# Substitutions in a minibinder directed at a chemosensory protein

A lone phenylalanine stood among the valine, leucine and isoleucine side chains of the binding site on the target, a chemosensory protein from the beetle group Cucujiformia. The site was mostly helical, with polar and charged residues alongside the nonpolar ones.

Target sequence: MSTVPRTFLHLCLVIVLLQYVRGQAGLSNNVYVERQLLCALDKGPCDVLGRQIKNALPEIIGKNCKSCDNKQIANAKRIARFVQTKYPDVWNALVEKYATKTK

Starting binder sequence: MSEAEREEIRRIVREQKERLREILERRRAEPGPSFIVDILLFELDSIPDDEPEGLIQLRERVAEVLSQ

Predicted complex (target, then binder):
């Protein structure tokens, strides 16, 4: 009767791994996000979402969201924090590309 | 088109924007990074109530993204 703890532990590990995989499915896929960021830098192809991202980034980075309401400012901060933290080299390139256009 | 019809279109656009916002915010509450959802929400708030084509195009983009 001592096999139950080992089997239970294995099931718990599988459940945790499945939840981890589900948490990364869809819109959180790193390859998909990286593709969109390359599009924004003019270093890769742009799909429909990539074009939308290129429309948003000049407002977020280049204009410091001067025209944004409070909801847009909150979303802009989340977007900026993500790219700064996860892709710092990409963030620096985006700042150079879009911040200089405001001058 | 009459002014009453234009106002009805604005009301429909506002209603559909709020429905799309609820979908996107529900997806943001799911575990994991929300970068793509935050981008879509930023653009949603940029669409004027008198531009139904802008909302239609954003809905198509959201549907495209969610199908991946």
């Amino acid at each position: 009767m001592s096999t139950v703890p080992r089997t239970f532990l294995h099931l718990c590990l599988v459940i945790v791994l499945l939840q981890y995989v589900r948490g990364q499915a869809g819109l959180s896929n790193n390859v998909y996000v990286e593709r969109q960021l390359l599009c924004a830098l003019d270093k890769g192809p742009c799909d429909v979402l990539g074009r939308q991202i290129k429309n948003a980034l000049p407002e977020i980075i280049g204009k410091n969201c001067k025209s944004c309401d409070n909801k847009q400012i909150a979303n802009a901060k989340r977007i900026a924090r993500f790219v700064q933290t996860k892709y710092p080299d990409v963030w620096n390139a985006l700042v150079e590309k879009y911040a200089t256009k405001t001058k | 088109m009459s002014e009453a019809e234009r106002e009805e279109i604005r009301r429909i656009v506002r209603e559909q924007k709020e429905r799309l916002r609820e979908i996107l915010e529900r997806r943001r509450a799911e575990p994991g990074p929300s970068f793509i959802v935050d981008i879509l929400l930023f653009e949603l708030d940029s669409i004027p109530d008198d531009e139904p084509e802008g909302l239609i195009q954003l809905r198509e983009r959201v549907a495209e993204v969610l199908s991946q």

The binder, 68 residues in three helices, met the target chiefly through its second helix. Each step made one substitution in the baseline, the best design up to that point. All structures and binding outcomes described here were computed, and none was measured.

## Tryptophan in place of Glu64

Tryptophan in place of Glu64, in the binder's third helix, was expected to raise affinity. The glutamate had made no lasting contact, whereas the indole ring rested against target Tyr32, probably burying additional nonpolar surface. Trp64 entered the baseline.

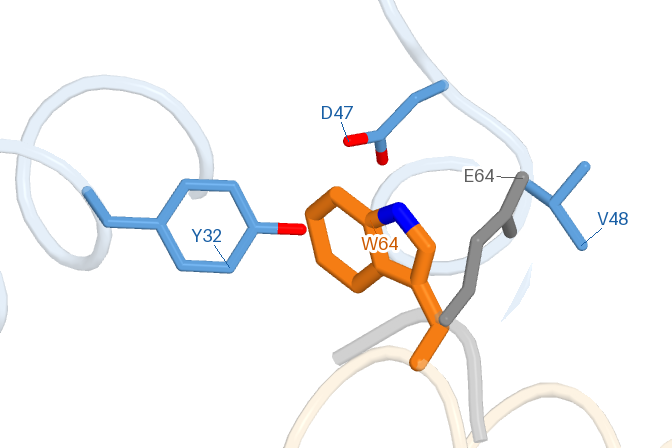
Tryptophan (orange) in place of Glu64 (gray), with target Tyr32, Asp47 and Val48 in blue. Here and below, any dashes link polar atoms that lie close in one sampled model; a bond that most other predictions lack is treated as absent in the text.

## Alanine in place of Asp38

Relative to the baseline, alanine in place of Asp38, in the second helix, was predicted to strongly disfavor complex formation. The aspartate had lain against target Arg78 and Ile79, forming a salt bridge with the arginine. Alanine cannot pair with that charge, which may explain why the variant could not be placed reliably. Asp38 was retained.

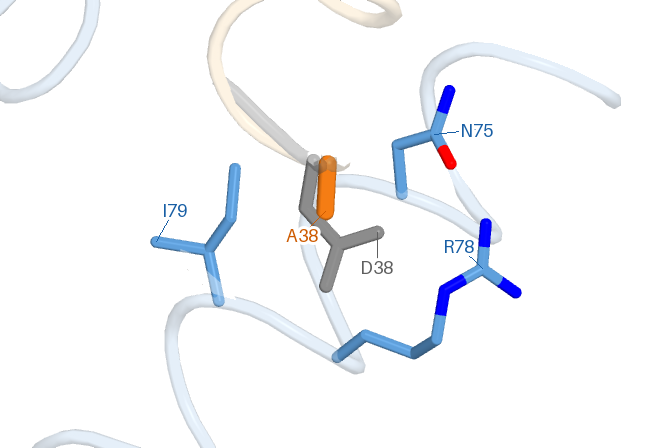
Alanine in place of Asp38, laid onto the earlier pose, with target Asn75, Arg78 and Ile79.

## Glutamate in place of Asp45

When binding was modelled with glutamate in place of Asp45, the result was a loss. This second-helix residue remained against target Gln72 and near the like charge of Asp69, and now also reached Lys71. Target Asn75 lost its hydrogen bond with binder Arg28 and gained a backbone hydrogen bond with binder Leu41. The longer side chain may have disturbed this polar patch without relieving the repulsion, and it was not kept.

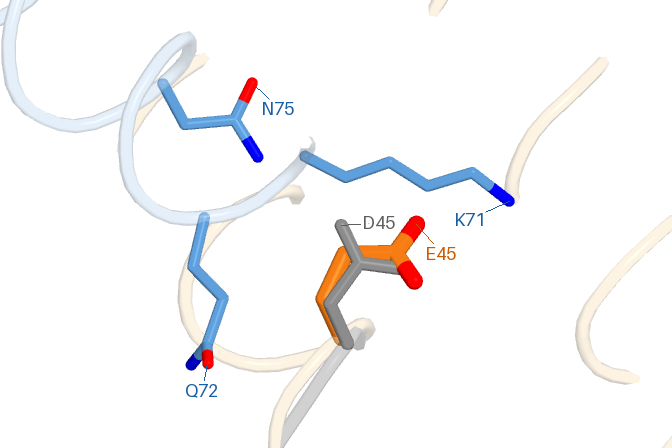
Glutamate in place of Asp45, with the old binder laid onto the new pose beside target Lys71, Gln72 and Asn75.

## Serine in place of Asp38

Versus the baseline, serine in place of Asp38 was predicted to bind far worse, and it was discarded. No dependable complex emerged. Serine is polar but, like alanine, short and uncharged, suggesting that the position needed a carboxylate within reach of target Arg78.

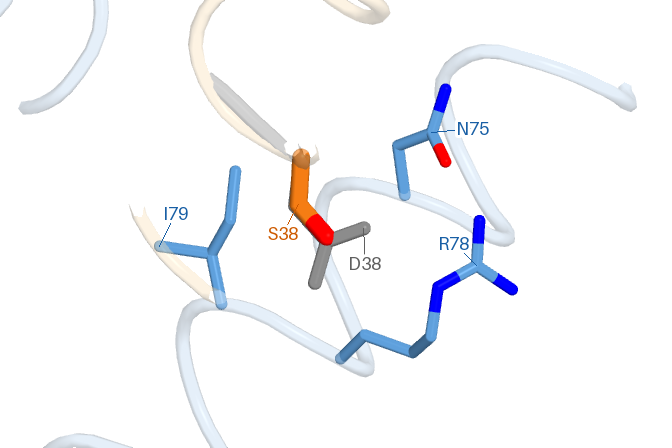
Serine in place of Asp38, laid onto the earlier pose, with target Asn75, Arg78 and Ile79.

## Alanine in place of Arg21

In predicted binding, alanine in place of Arg21 was neither a gain nor a loss. This first-helix arginine had sat near the positive charge of target Lys71, while alanine made no persistent contact. Any repulsion apparently cost little, and Arg21 stayed.

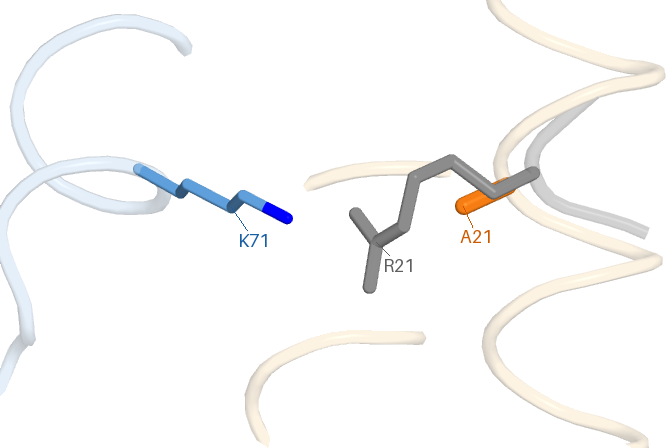
Alanine in place of Arg21, with target Lys71.

## Leucine in place of Pro33

With leucine in place of Pro33, early in the second helix, computed affinity increased. Proline had contacted target Asn29 and Phe82, yet leucine only grazed Asn29, so the benefit probably arose elsewhere. Binder Pro31 gained a backbone hydrogen bond with target Asn29, and binder Phe35 reached target Ile53. Binder Asp45 escaped the like charge of target Asp69 and took over from binder Arg28 in hydrogen bonding to target Asn75. Removing proline's backbone constraint may have let the helix settle differently. Leu33 joined Trp64 in the baseline.

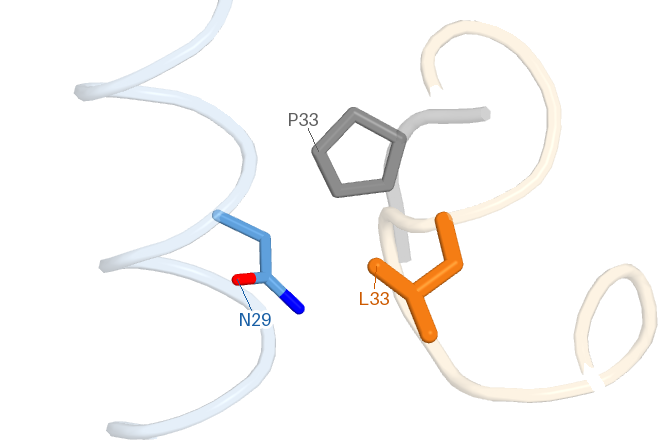
Leucine in place of Pro33, with the old binder laid onto the new pose beside target Asn29.

## Isoleucine in place of Phe35

Isoleucine in place of Phe35 was expected to lower affinity sharply. From the second helix, the phenyl ring had occupied a nonpolar pocket of target Val33, Leu37, Ile53, Phe82 and Val83. The variant had no well-defined placement, perhaps because a smaller, branched side chain could not fill that space. Phe35 remained.

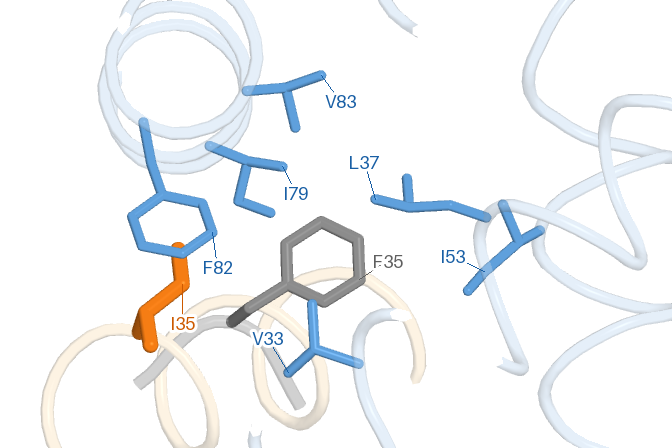
Isoleucine in place of Phe35, with target Val33, Leu37, Ile53, Ile79, Phe82 and Val83.

## Tyrosine in place of Leu41

In the model, tyrosine in place of Leu41 seemed to disfavor complex formation severely. The second-helix leucine had only brushed target Asn75 and Arg78, so lost contacts hardly explained why no reliable complex formed. The larger ring may have crowded those residues. The baseline was unchanged.

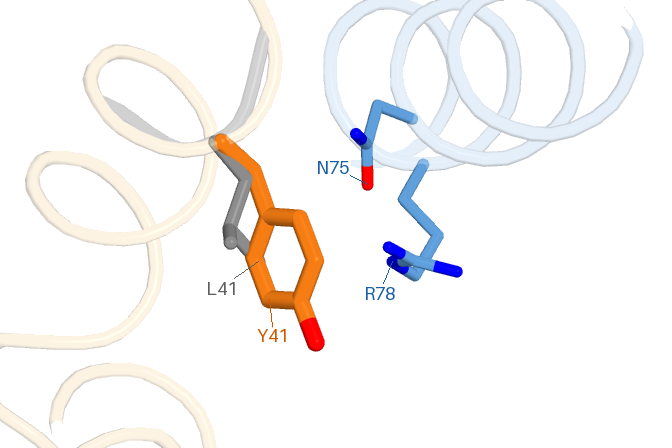
Tyrosine in place of Leu41, laid onto the earlier pose, with target Asn75 and Arg78.

## Tryptophan in place of Ser34

Binding was next computed for tryptophan in place of Ser34, and the result was a large loss. This second-helix serine had made only glancing contact with target Phe82, and the variant's position was uncertain. There was probably too little room for an indole, and serine was kept.

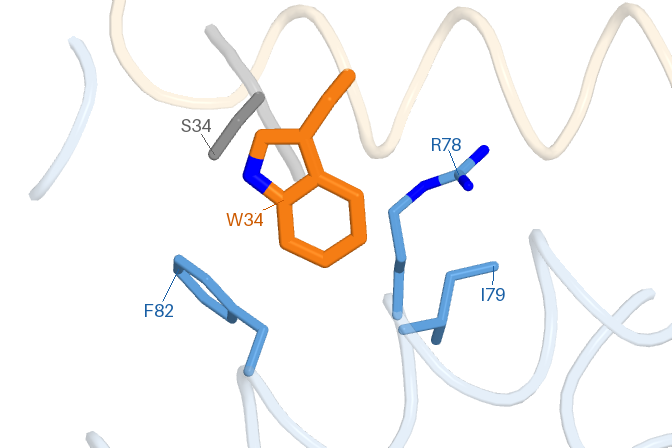
Tryptophan in place of Ser34, laid onto the earlier pose, with target Arg78, Ile79 and Phe82.

## Serine in place of Leu40

Versus the baseline, serine in place of Leu40 was predicted to bind about equally well. Although on the second helix, the leucine had no regular partner on the target, and serine merely skimmed target Gln52. Little was apparently at stake, and the substitution was not adopted.

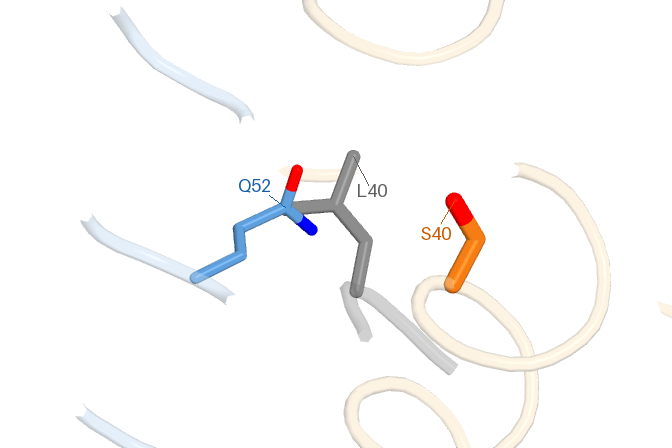
Serine in place of Leu40, with target Gln52.

## Tyrosine in place of Phe42

In modelled binding, tyrosine in place of Phe42 was a major setback. This second-helix ring had been surrounded by target Ala56, Glu59, Ile60, Cys65, Cys68, Gln72 and Asn75. Adding a hydroxyl left no trustworthy arrangement, suggesting that the pocket offered it too little space or no hydrogen-bonding partner. Phe42 was retained.

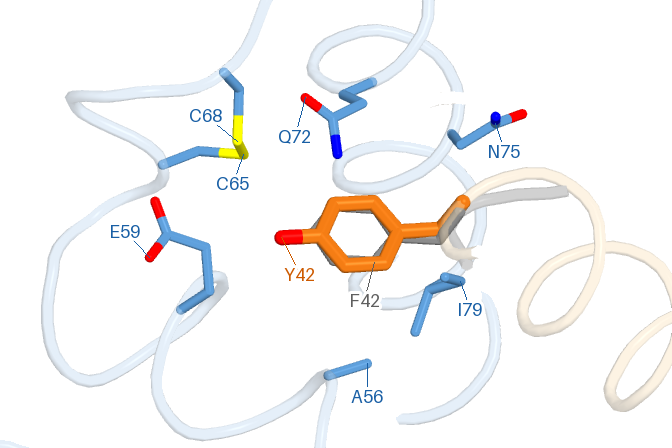
Tyrosine in place of Phe42, laid onto the earlier pose, with target residues including Ala56, Glu59, Cys65 and Cys68.

## Tyrosine in place of Phe35

With tyrosine in place of Phe35, predicted affinity decreased greatly. The variant found no convincing placement despite keeping an aromatic ring. Burying a hydroxyl among target Val33, Leu37 and Val83 was probably too costly, and the baseline stood.

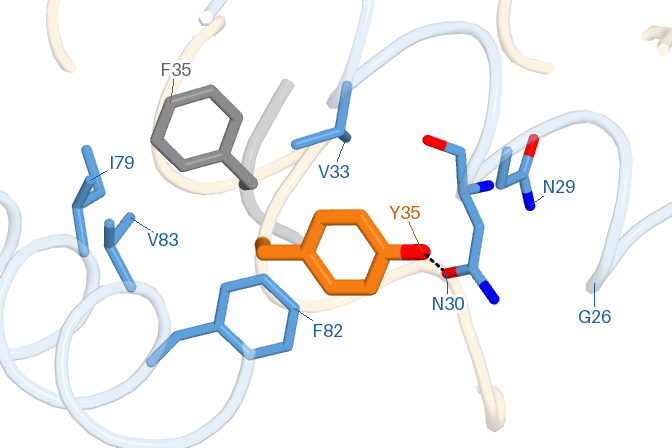
Tyrosine in place of Phe35, with target residues including Asn29, Asn30, Val33 and Phe82.

## Methionine in place of Arg61

Methionine in place of Arg61, in the third helix, was expected to lower affinity. It preserved the arginine's contact with target Val48 and added one with Gln52, so packing did not explain the loss. Arg61 stayed.

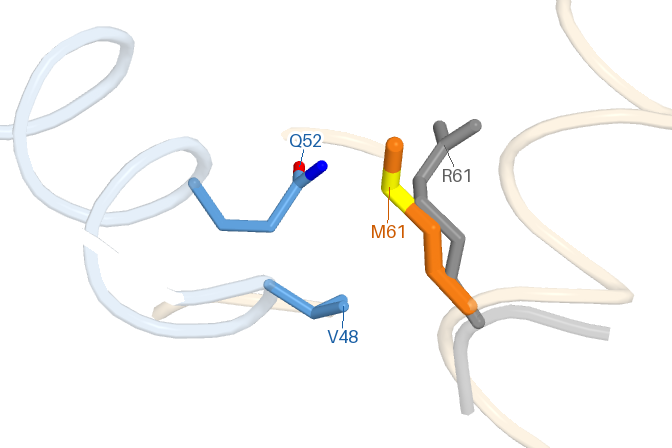
Methionine in place of Arg61, with target Val48 and Gln52.

## Serine in place of Phe35

Relative to the baseline, serine in place of Phe35 was computed to disfavor complex formation heavily, and it was set aside. The binder could not be positioned with certainty. A small polar side chain presumably left the nonpolar pocket by target Phe82 unfilled.

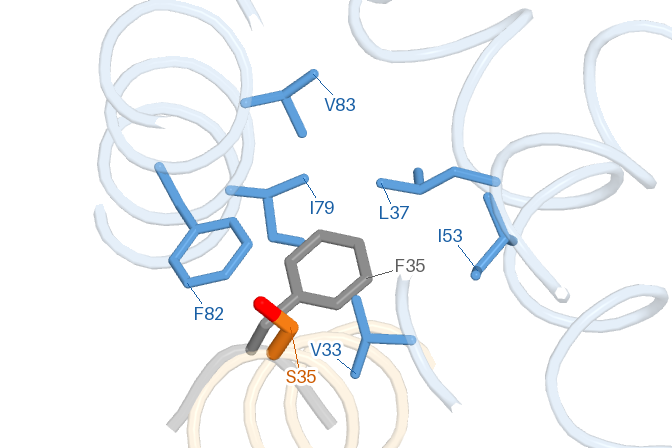
Serine in place of Phe35, laid onto the earlier pose, with target residues including Val33, Leu37, Ile53 and Phe82.

## Histidine in place of Glu43

When binding was modelled with histidine in place of Glu43, the result was a large gain. The second-helix glutamate had leaned only on target Gln52. Histidine kept that contact, hydrogen bonded to the Gln52 backbone and also met target Asn55 and Ala56. Elsewhere, binder Pro31 came against target Arg22. Unlike a carboxylate, an imidazole can donate a hydrogen bond and offer a flat packing face, which probably suited this target helix. His43 was carried forward with Leu33 and Trp64.

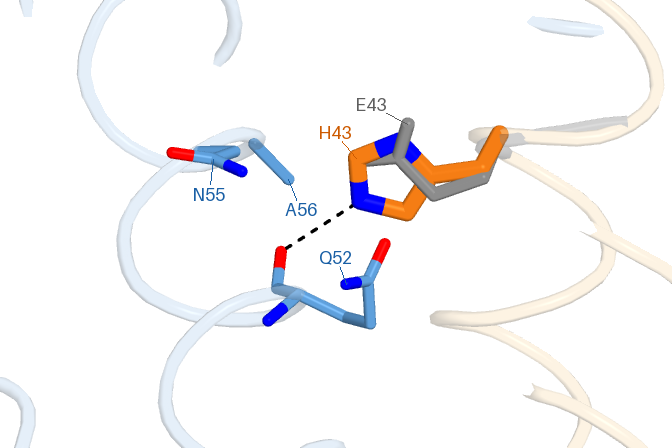
Histidine in place of Glu43, with target Gln52, Asn55 and Ala56.

## Proline in place of Phe35

Versus the new baseline, proline in place of Phe35 was predicted to bind far worse. The binder sat differently, and of the ring's former partners only target Phe82 still touched this position. Proline was probably too small for the pocket and may also have strained the helix. It was rejected.

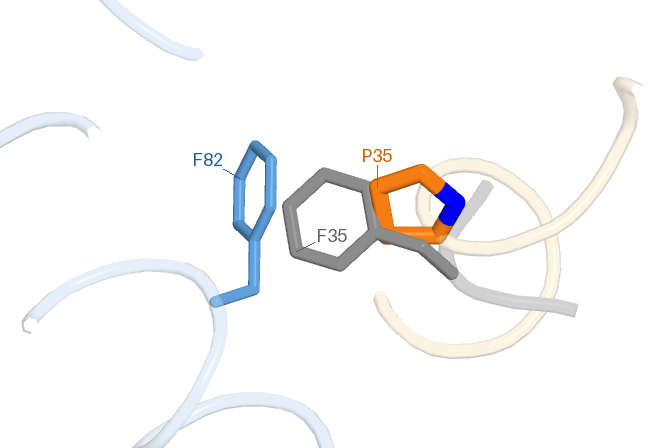
Proline in place of Phe35, with the old binder laid onto the new pose beside target Phe82.

## Tyrosine in place of Phe35, with His43 present

In predicted binding, tyrosine in place of Phe35 again fell far behind the baseline. The binder shifted, and the ring lost target Leu37, Ile53 and Val83, lying against Asn29, Val33 and Phe82 with a hydrogen bond to Asn30. The hydroxyl appeared to gain a polar partner at the expense of filling the pocket. Phe35 was kept.

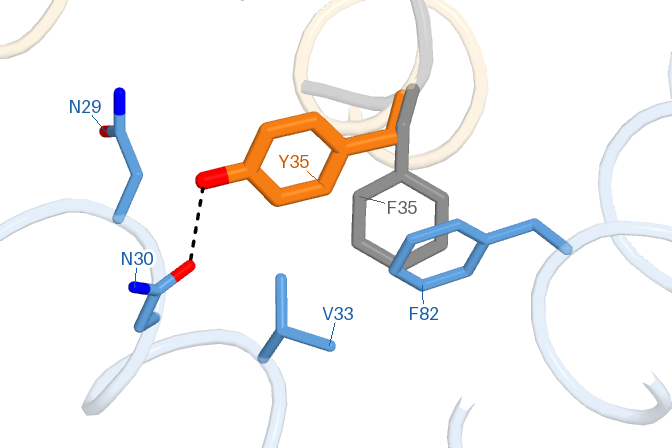
Tyrosine in place of Phe35, with the old binder laid onto the new pose beside target Asn29, Asn30, Val33 and Phe82.

## Glutamine in place of Pro31

With glutamine in place of Pro31, in the loop before the second helix, computed affinity dropped steeply. Proline had touched target Arg22 and made a backbone hydrogen bond with Asn29, whereas glutamine held no stable contact. Farther away, binder Trp64 lost target Asp47 and Val48, and binder Val65 also lost Val48. Binder Asp45 again approached the like charge of target Asp69. New contacts of binder Arg21 and Phe35 with target Lys71 and Ile79, respectively, did not compensate. Proline's rigidity may have helped to seat the whole binder, and it was retained.

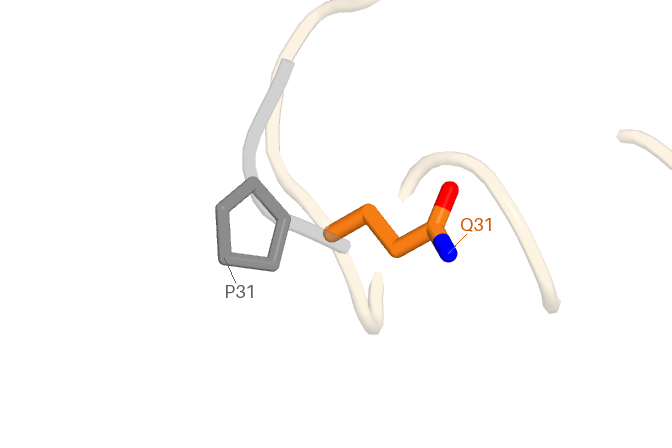
Glutamine in place of Pro31, with the old binder laid onto the new pose and no target residue close enough to draw.

## Tyrosine in place of Ile39

Tyrosine in place of Ile39 was expected to lower affinity greatly. The second-helix isoleucine had fitted against target Gln52, Ile53 and Ile79, and the variant yielded no credible complex. The long ring probably exceeded the available space, and Ile39 remained.

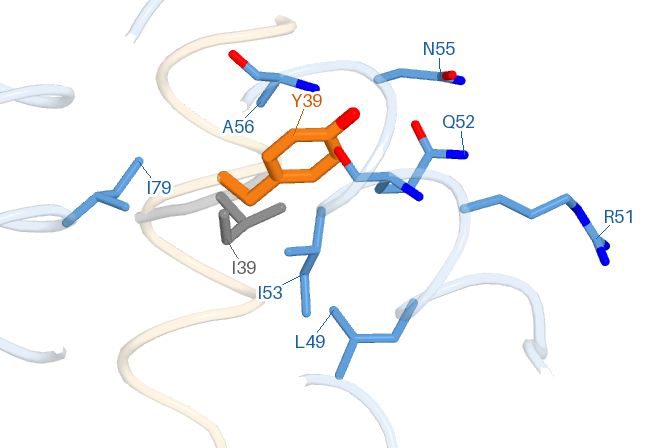
Tyrosine in place of Ile39, laid onto the earlier pose, with target residues including Gln52, Ile53 and Ile79.

## The resulting design and the target's preferences

The best design combined leucine in place of Pro33, histidine in place of Glu43 and tryptophan in place of Glu64. It was predicted to bind far better than the starting binder, and its interface was modelled with confidence.

Final binder sequence: MSEAEREEIRRIVREQKERLREILERRRAEPGLSFIVDILLFHLDSIPDDEPEGLIQLRERVAWVLSQ

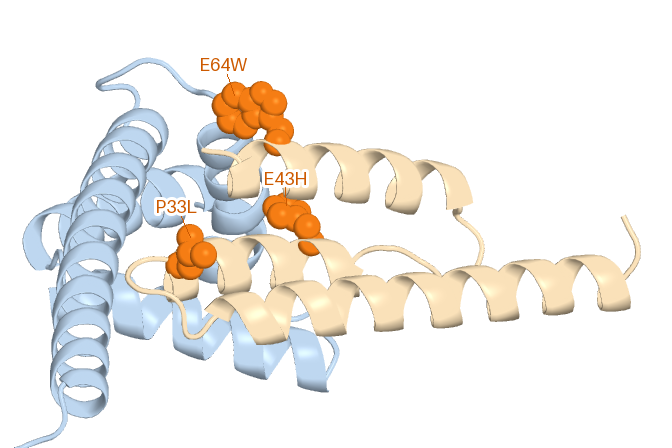
The final complex, with the target pale blue, the binder pale orange, and binder Leu33, His43 and Trp64 as orange spheres.

The predictions favored a closely fitted nonpolar face on the binder's second helix, with Phe35 in the pocket by target Phe82, Ile39 against target Ile53 and Ile79, and Phe42 beside target Ala56 and Ile60. Around that face they favored a carboxylate at binder position 38 for target Arg78, histidine at 43 for the backbone of target Gln52, and aspartate over glutamate at 45. At the binder's periphery they preferred proline at 31, leucine over proline at 33, arginine over methionine at 61, and tryptophan at 64, which first met target Tyr32 but finally lay against Asp47 and Val48. Binder positions 21 and 40 tolerated the substitutions tried.

The changes to avoid, according to the predictions, were adding a hydroxyl to either phenylalanine, shrinking Phe35, replacing Asp38 with a small neutral residue, and introducing bulky aromatic side chains at binder positions 34, 39 or 41, even where the original residue scarcely reached the target.